User: The target is an acylphosphatase from Bdellovibrionota, possibly one domain of it, and the binder is a nanobody.

Target sequence: MLQMTLIIKGKVQRVGFRYSVVDFVHSEKLPIVGHVRNMPDGSVHVIAQGDIEALKELHRFCTKGPPRAEVREVEQDLIQINKAEFSDFVVLAD

Starting nanobody: EVQLVESGGGLVQPGGSLRLSCAASDYTFSSSIRGWYRQAPGKGREFVAAIKRNGNTIYADSVKGRFTISRDNSKNTVYLQMNSLRAEDTAVYYCAANGRHIFYWRYWGQGTQVTVSS

Folding the sequences together gives this model.
Amino acid sequence: MLQMTLIIKGKVQRVGFRYSVVDFVHSEKLPIVGHVRNMPDGSVHVIAQGDIEALKELHRFCTKGPPRAEVREVEQDLIQINKAEFSDFVVLAD
Amino acid sequence: EVQLVESGGGLVQPGGSLRLSCAASDYTFSSSIRGWYRQAPGKGREFVAAIKRNGNTIYADSVKGRFTISRDNSKNTVYLQMNSLRAEDTAVYYCAANGRHIFYWRYWGQGTQVTVSS
Repeated sequence: MLQMTLIIKGKVQRVGFRYSVVDFVHSEKLPIVGHVRNMPDGSVHVIAQGDIEALKELHRFCTKGPPRAEVREVEQDLIQINKAEFSDFVVLAD
Repeated sequence: EVQLVESGGGLVQPGGSLRLSCAASDYTFSSSIRGWYRQAPGKGREFVAAIKRNGNTIYADSVKGRFTISRDNSKNTVYLQMNSLRAEDTAVYYCAANGRHIFYWRYWGQGTQVTVSS
């Protein structure tokens, strides 16, 4: 099982980004758990846990975001974990 | 243009071992992740293992505990030590390196055949 961390920079807050990520995970039925949140520096952070193929699909979506977003940069990391640490994929409050 | 060159494939009995090597043609070549994929006849390419620039490793569940990925930065070479080989490990093994994004495997080798058969 893998964990992907994304730090998404650009015009990415107040454009529906977080909710579009959760909607993508659920509507595509991706076997991914974790969360998405706004950060005080204006970035959006994603923690996603799942198999490598599901994480690839989520990463591809996050490089674009919803229509009103302008993604300028995505910092990314991938690590191996023993087991899932979350039960669903959700938006975290600021 | 950088080329990745695999070596070390061959025929081995079940329970045996092989060590694959993947050398980059340009000693200045650098990428954040180097890895191995495999492709059995009639199937798609399957992730096997990866090693990050910082030395951290990632393994598919099917090979964890049997395969070890490592690297030699002075030779710009990545290795895959394959122990306790099984018939289902039979495949063409490809080394790969990412480009800009961690899932974009921009560079691929030509492949080396591994056959596990009694």

How does this design sit on the target?

Model: The prediction cannot place it with any certainty. All structures and binding outcomes here are computed, not measured. Residues are numbered sequentially along each chain, without an antibody numbering scheme. Each variant is compared with the parent sequence, meaning the best design so far, and substitutions are always in the binder.

User: What does I102→V do in CDR3?

Model: Predicted affinity is lower. Valine is one carbon shorter, but neither design has a reliable placement, so contacts cannot explain the drop.

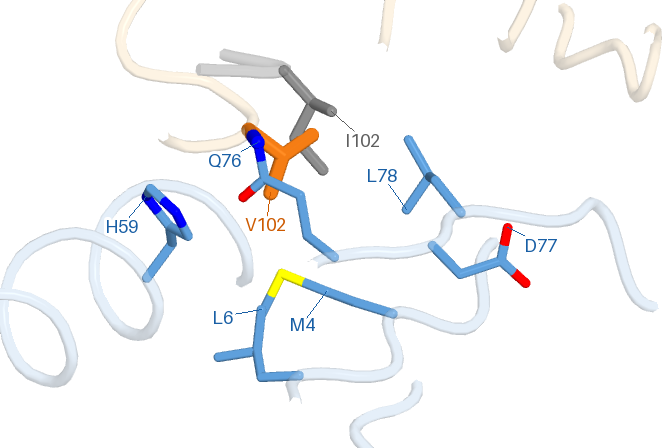
I102→V near target H59, Q76 and L78, with the old side chain gray, the new one orange and target residues blue. These views use one predicted model apiece and draw its polar contacts as dashes; some don't hold up in repeat predictions, and the text doesn't count them.

User: And the same shortening in CDR2, I58→V?

Model: The variant is inferior by the score. Its position on the target stays uncertain, leaving no particular interaction to blame.

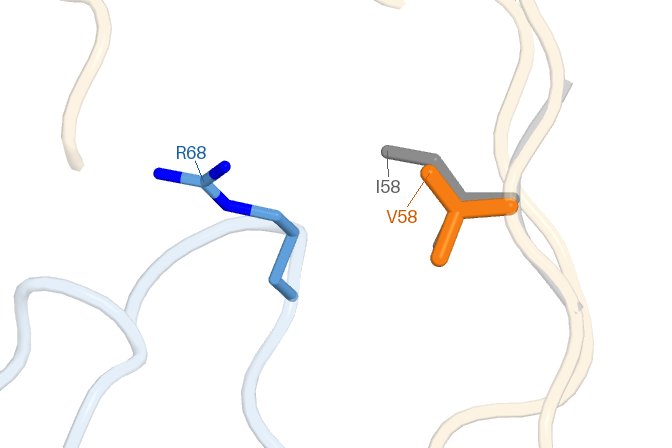
I58→V near target R68, with the old binder overlaid on the new pose.

User: What about F103→H in CDR3?

Model: This lowers predicted affinity. Histidine keeps a ring but is smaller and more polar, and no dependable binding mode emerges.

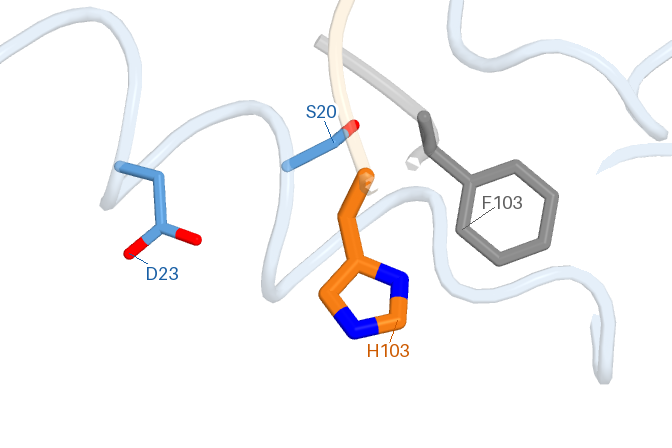
F103→H near target S20 and D23, with the old binder overlaid on the new pose.

User: How does K52→R + Y59→L + I102→P fare?

Model: By the score, it is inferior. It changes both CDR2 and CDR3 without settling the pose, and the substitutions cannot be judged separately.

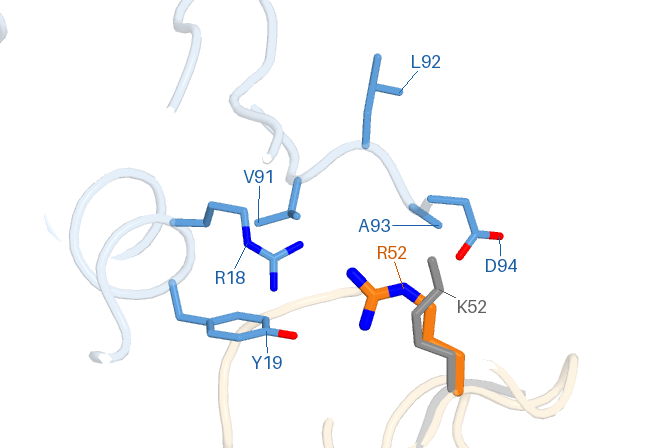
K52→R near target R18, Y19 and D94, with the old binder overlaid on the new pose.

User: And K52→L + Y59→R + F103→P?

Model: Predicted affinity is lower here too. A positive charge moves within CDR2 and a proline enters CDR3, but the docking remains unresolved. The starting design is still the parent sequence.

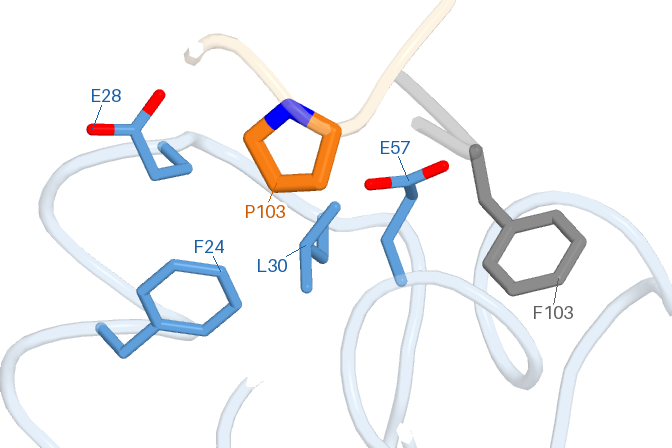
F103→P near target F24, E28 and E57, with the old binder overlaid on the new pose.

User: What happens with Y104→D in CDR3?

Model: Predicted affinity is higher, and the substitution is carried forward. The nanobody now takes a defined position on the target, although D104 itself makes no lasting contact. Replacing a large aromatic with a small acid may change how the loop presents its neighbors, but that is an inference.

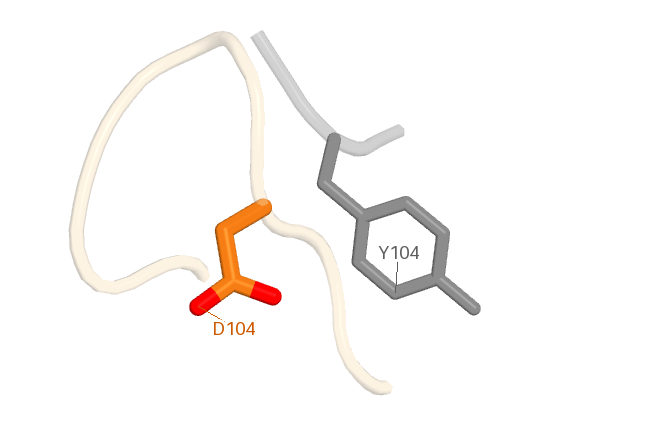
Y104→D, with no target residue close enough to be drawn.

User: Next door, what does F103→G do?

Model: Predicted affinity is far lower. In the parent sequence, F103 rests against M4 on a target strand and I52, L55, K56 and H59 on a helix. Glycine has no side chain to cover this largely nonpolar patch and also loosens the backbone, either of which could explain why the pose becomes uncertain.

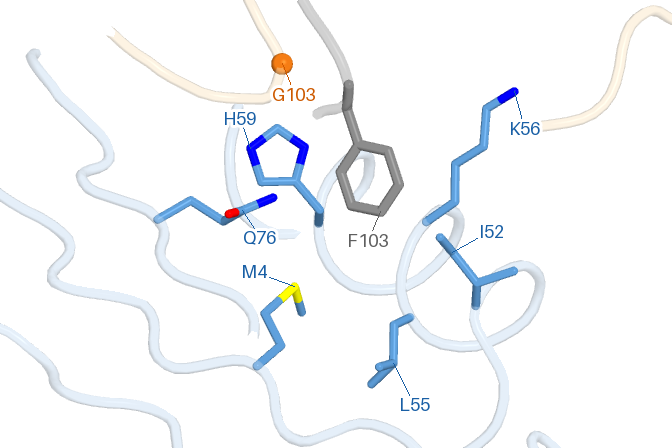
F103→G overlaid on the earlier pose, with target M4, I52, L55, K56 and H59.

User: How does I102→V do with D104 present?

Model: It is inferior by the score. I102 lies against target L78, whereas the valine variant has no trustworthy placement. The extra carbon of isoleucine probably helps it reach that leucine.

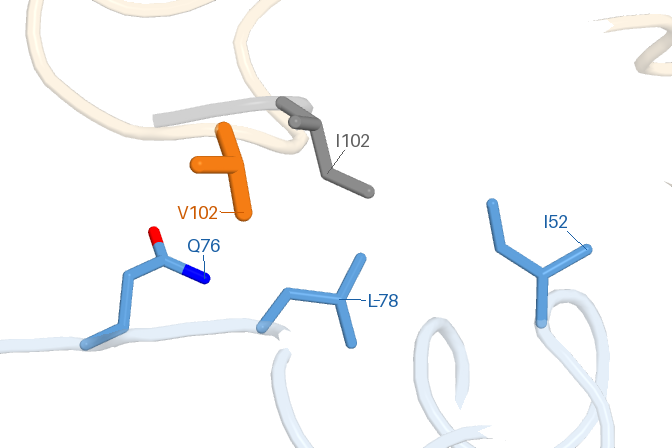
I102→V with target I52, Q76 and L78.

User: And I102→T?

Model: The result is a much lower predicted affinity, and the defined pose is lost. Threonine is about the size of valine but has a hydroxyl in place of a methyl. The larger drop suggests that target L78 favors a nonpolar partner as well as sufficient length.

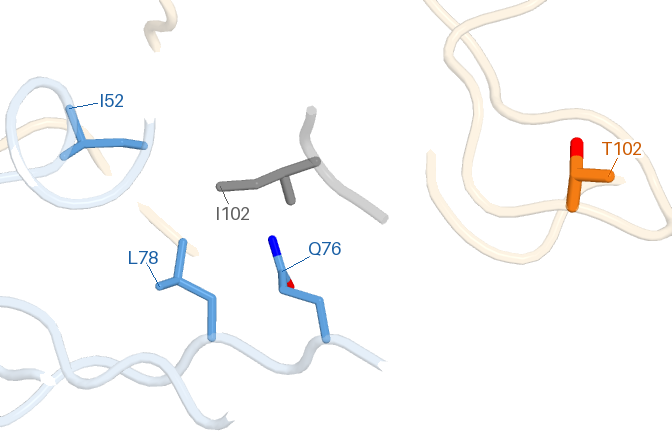
I102→T overlaid on the earlier pose, with target I52, Q76 and L78.

User: What about I58→S in CDR2?

Model: This variant is far inferior by the score. I58 nestles against target L2 and L78, and with serine the nanobody can no longer be placed reliably. A small polar side chain is presumably a poor cover for these leucines.

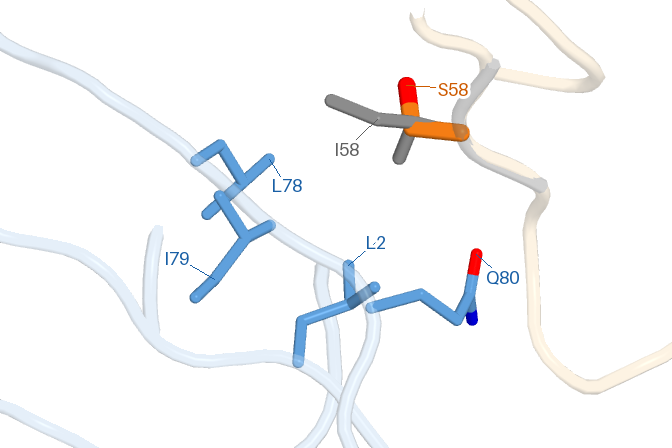
I58→S overlaid on the earlier pose, with target L2, L78 and I79.

User: What does adding a hydroxyl do, as in F103→Y?

Model: Predicted affinity is much lower. The ring survives, yet its fit against target M4 and the helix gives way to an uncertain pose. The site may have no room or hydrogen-bond partner for the hydroxyl. Taken with the glycine result, this suggests a close fit to phenylalanine.

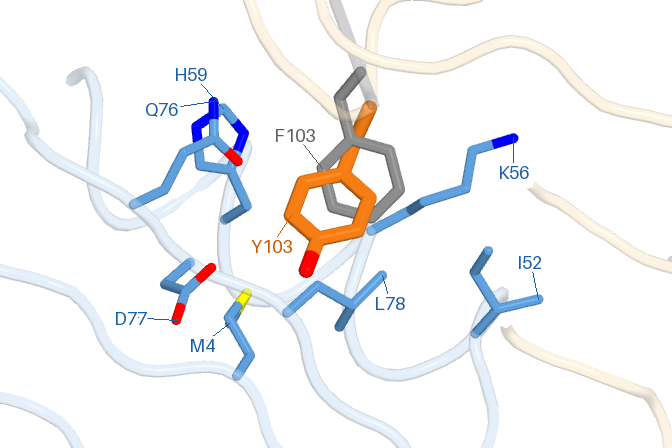
F103→Y with target M4, I52, K56 and H59.

User: How about K52→Q + I58→V + H101→N?

Model: The combination is superior by the score and becomes the parent sequence. In CDR2, Q52 gives up the lysine's salt bridge to target D77, keeps the hydrogen bond to the L78 backbone and now also leans on L78. V58 still meets target L2 and L78 and adds I79. In CDR3, H101 lay against target H59, while N101 lies against Q76, and the backbone of binder I102 gains a hydrogen bond to Q76.

The loops seem to fit the target's strand more closely, though no single substitution can take the credit. I58→V alone was unfavorable in the starting design, so its effect may depend on context.

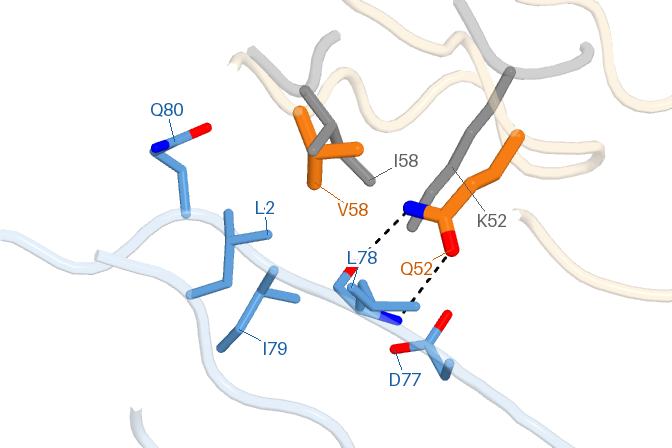
I58→V and K52→Q with target L2, D77, L78 and I79.

User: What does Y59→F do in CDR2?

Model: Predicted affinity is about the same, so Y59 stays. Both residues hydrogen-bond to target Q80 through their own backbone, which does not require the tyrosine hydroxyl.

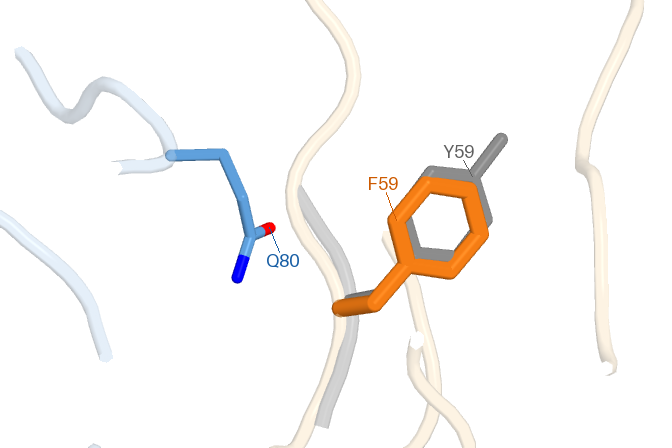
Y59→F with target Q80.

User: And Q52→M + N56→I + N101→T?

Model: Predicted affinity is far lower, with no settled pose. In the parent sequence, Q52 bonds to the backbone of target L78, N56 grazes I79 and N101 rests on Q76. Methionine cannot replace that amide hydrogen bond, which is a plausible cause, but the other substitutions may contribute.

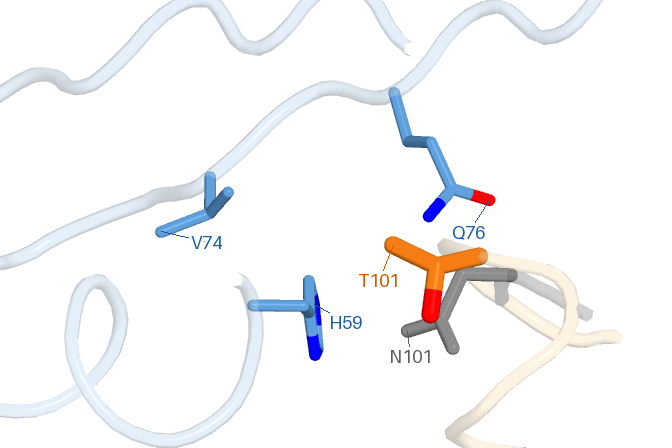
N101→T with target H59, V74 and Q76.

User: What about T57→Y + V58→Q + N101→S?

Model: By the score, this is far inferior, and the placement becomes doubtful. T57 only brushed target Q80, but V58 covered L2, L78 and I79, and N101 met Q76. Polar glutamine may suit the nonpolar patch as poorly as serine did, although the bulky tyrosine or the shorter residue at 101 could also be responsible.

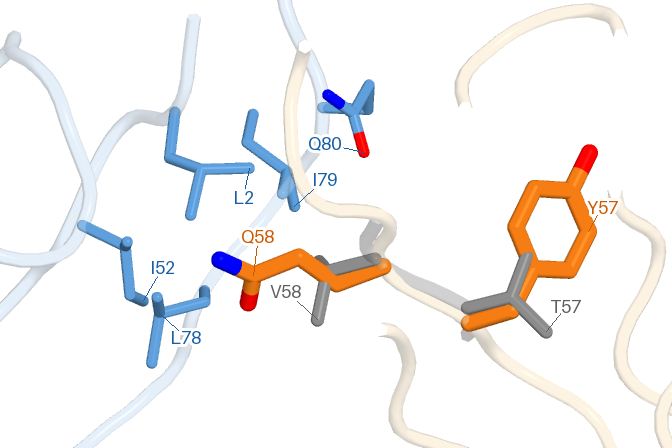
V58→Q and T57→Y overlaid on the earlier pose, with target L2, L78, I79 and Q80.

User: How does N56→H fare in CDR2?

Model: It gives a higher predicted affinity and is kept. Asparagine only skimmed target I79, while histidine rests against it and hydrogen-bonds to D77. The ring offers both a flat face and a polar nitrogen, which appears to suit a spot where a hydrophobic residue lies beside an acid.

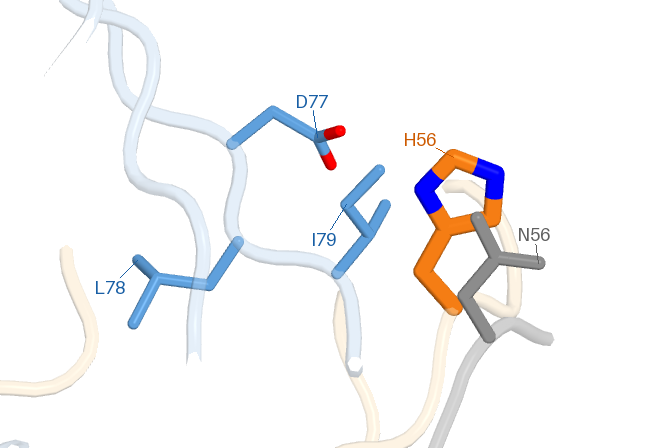
N56→H with target D77, L78 and I79.

User: What about S31→N in CDR1?

Model: The variant is superior by the score, so N31 joins the parent sequence. Neither residue touches the target consistently, and the contacts do not explain the gain.

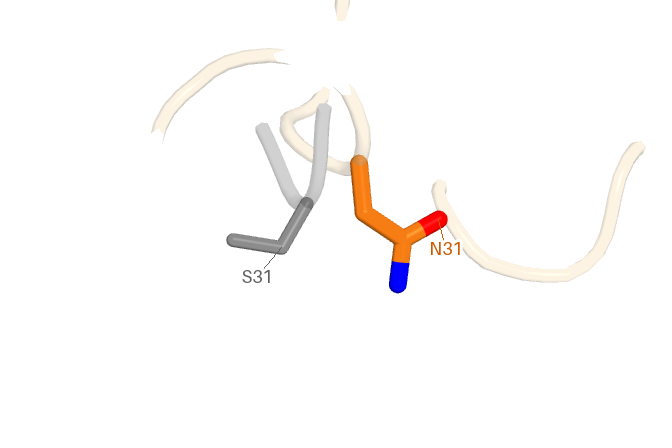
S31→N, with no target residue close enough to be drawn.

User: What does Y59→F do in this background?

Model: Again, predicted affinity is essentially unchanged. The backbone hydrogen bond to target Q80 persists with either ring, and the parent sequence keeps tyrosine.

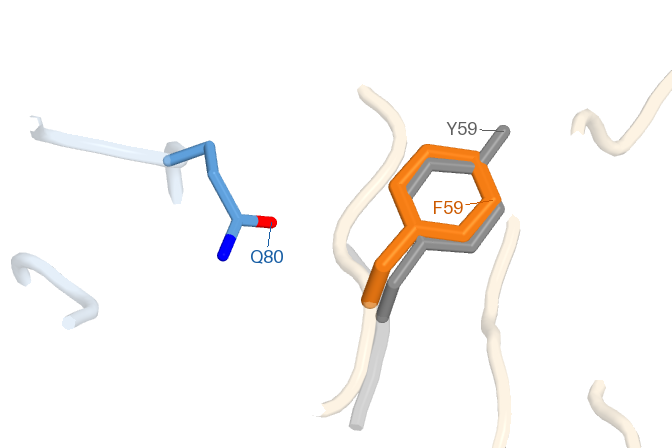
Y59→F beside target Q80.

User: And Y59→F + N98→G + G99→W?

Model: Predicted affinity is higher, and all three are carried forward. F59 keeps its backbone bond to target Q80 and now also presses against it. Binder framework residue K64 gains hydrogen bonds to the target's I81 backbone and to N82. CDR3 positions 98 and 99 make no sustained target contact before or after.

Because Y59→F alone was neutral in the same parent sequence, the gain seems to need one or both CDR3 substitutions. They may reshape the loop and adjust how the nanobody sits.

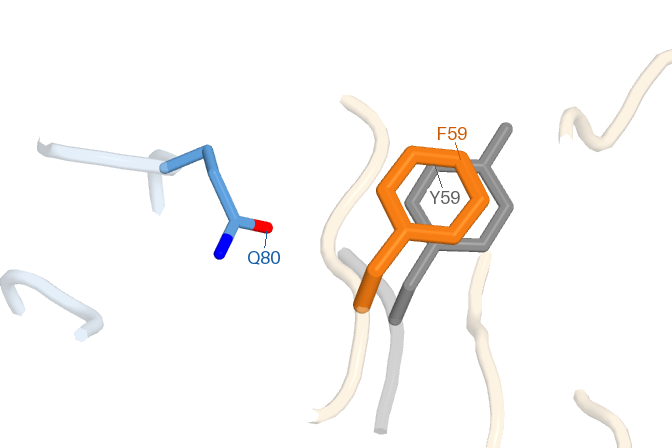
Y59→F, from the combined variant, with target Q80.

User: Which design is best overall?

Model: That last variant, which is far superior to the start by the score and has a confidently predicted interface. It carries S31→N + K52→Q + N56→H + I58→V + Y59→F + N98→G + G99→W + H101→N + Y104→D.

Final nanobody: EVQLVESGGGLVQPGGSLRLSCAASDYTFSNSIRGWYRQAPGKGREFVAAIQRNGHTVFADSVKGRFTISRDNSKNTVYLQMNSLRAEDTAVYYCAAGWRNIFDWRYWGQGTQVTVSS

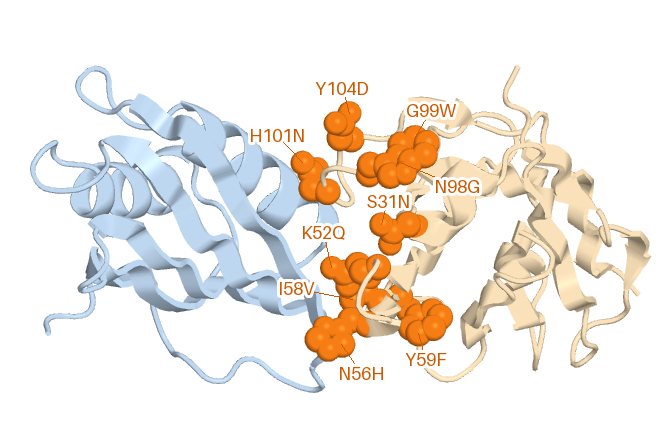
The final complex, with the target pale blue, the binder pale orange and side chains that differ from the start as orange spheres.

User: So what does this target want from a binder?

Model: The predictions favor a binder that covers the target strand from Q76 to I81, the neighboring L2 and M4, and the helix face formed by I52, L55, K56 and H59.

Nonpolar packing looks central. Binder position 103 favors phenylalanine against the helix, position 102 favors isoleucine against target L78, and position 58 suits valine or isoleucine against L2 and L78. Framework F47 also meets target I52, though it was never varied.

Hydrogen bonds surround this core. Binder Q52 reaches the target's L78 backbone, N54 and H56 reach D77, and the backbones of I102 and F59 reach Q76 and Q80, respectively. Framework D61 and K64 engage target M1, I81 and N82. Histidine is favored over asparagine at 56, either phenylalanine or tyrosine serves at 59, and the amides at 52 and 101 are supported only as part of a combination. Aspartate at 104 and asparagine at 31 help without steady contact.

The predictions argue against polar residues at 58 and 102, shortening I102, and removing or hydroxylating the ring at 103.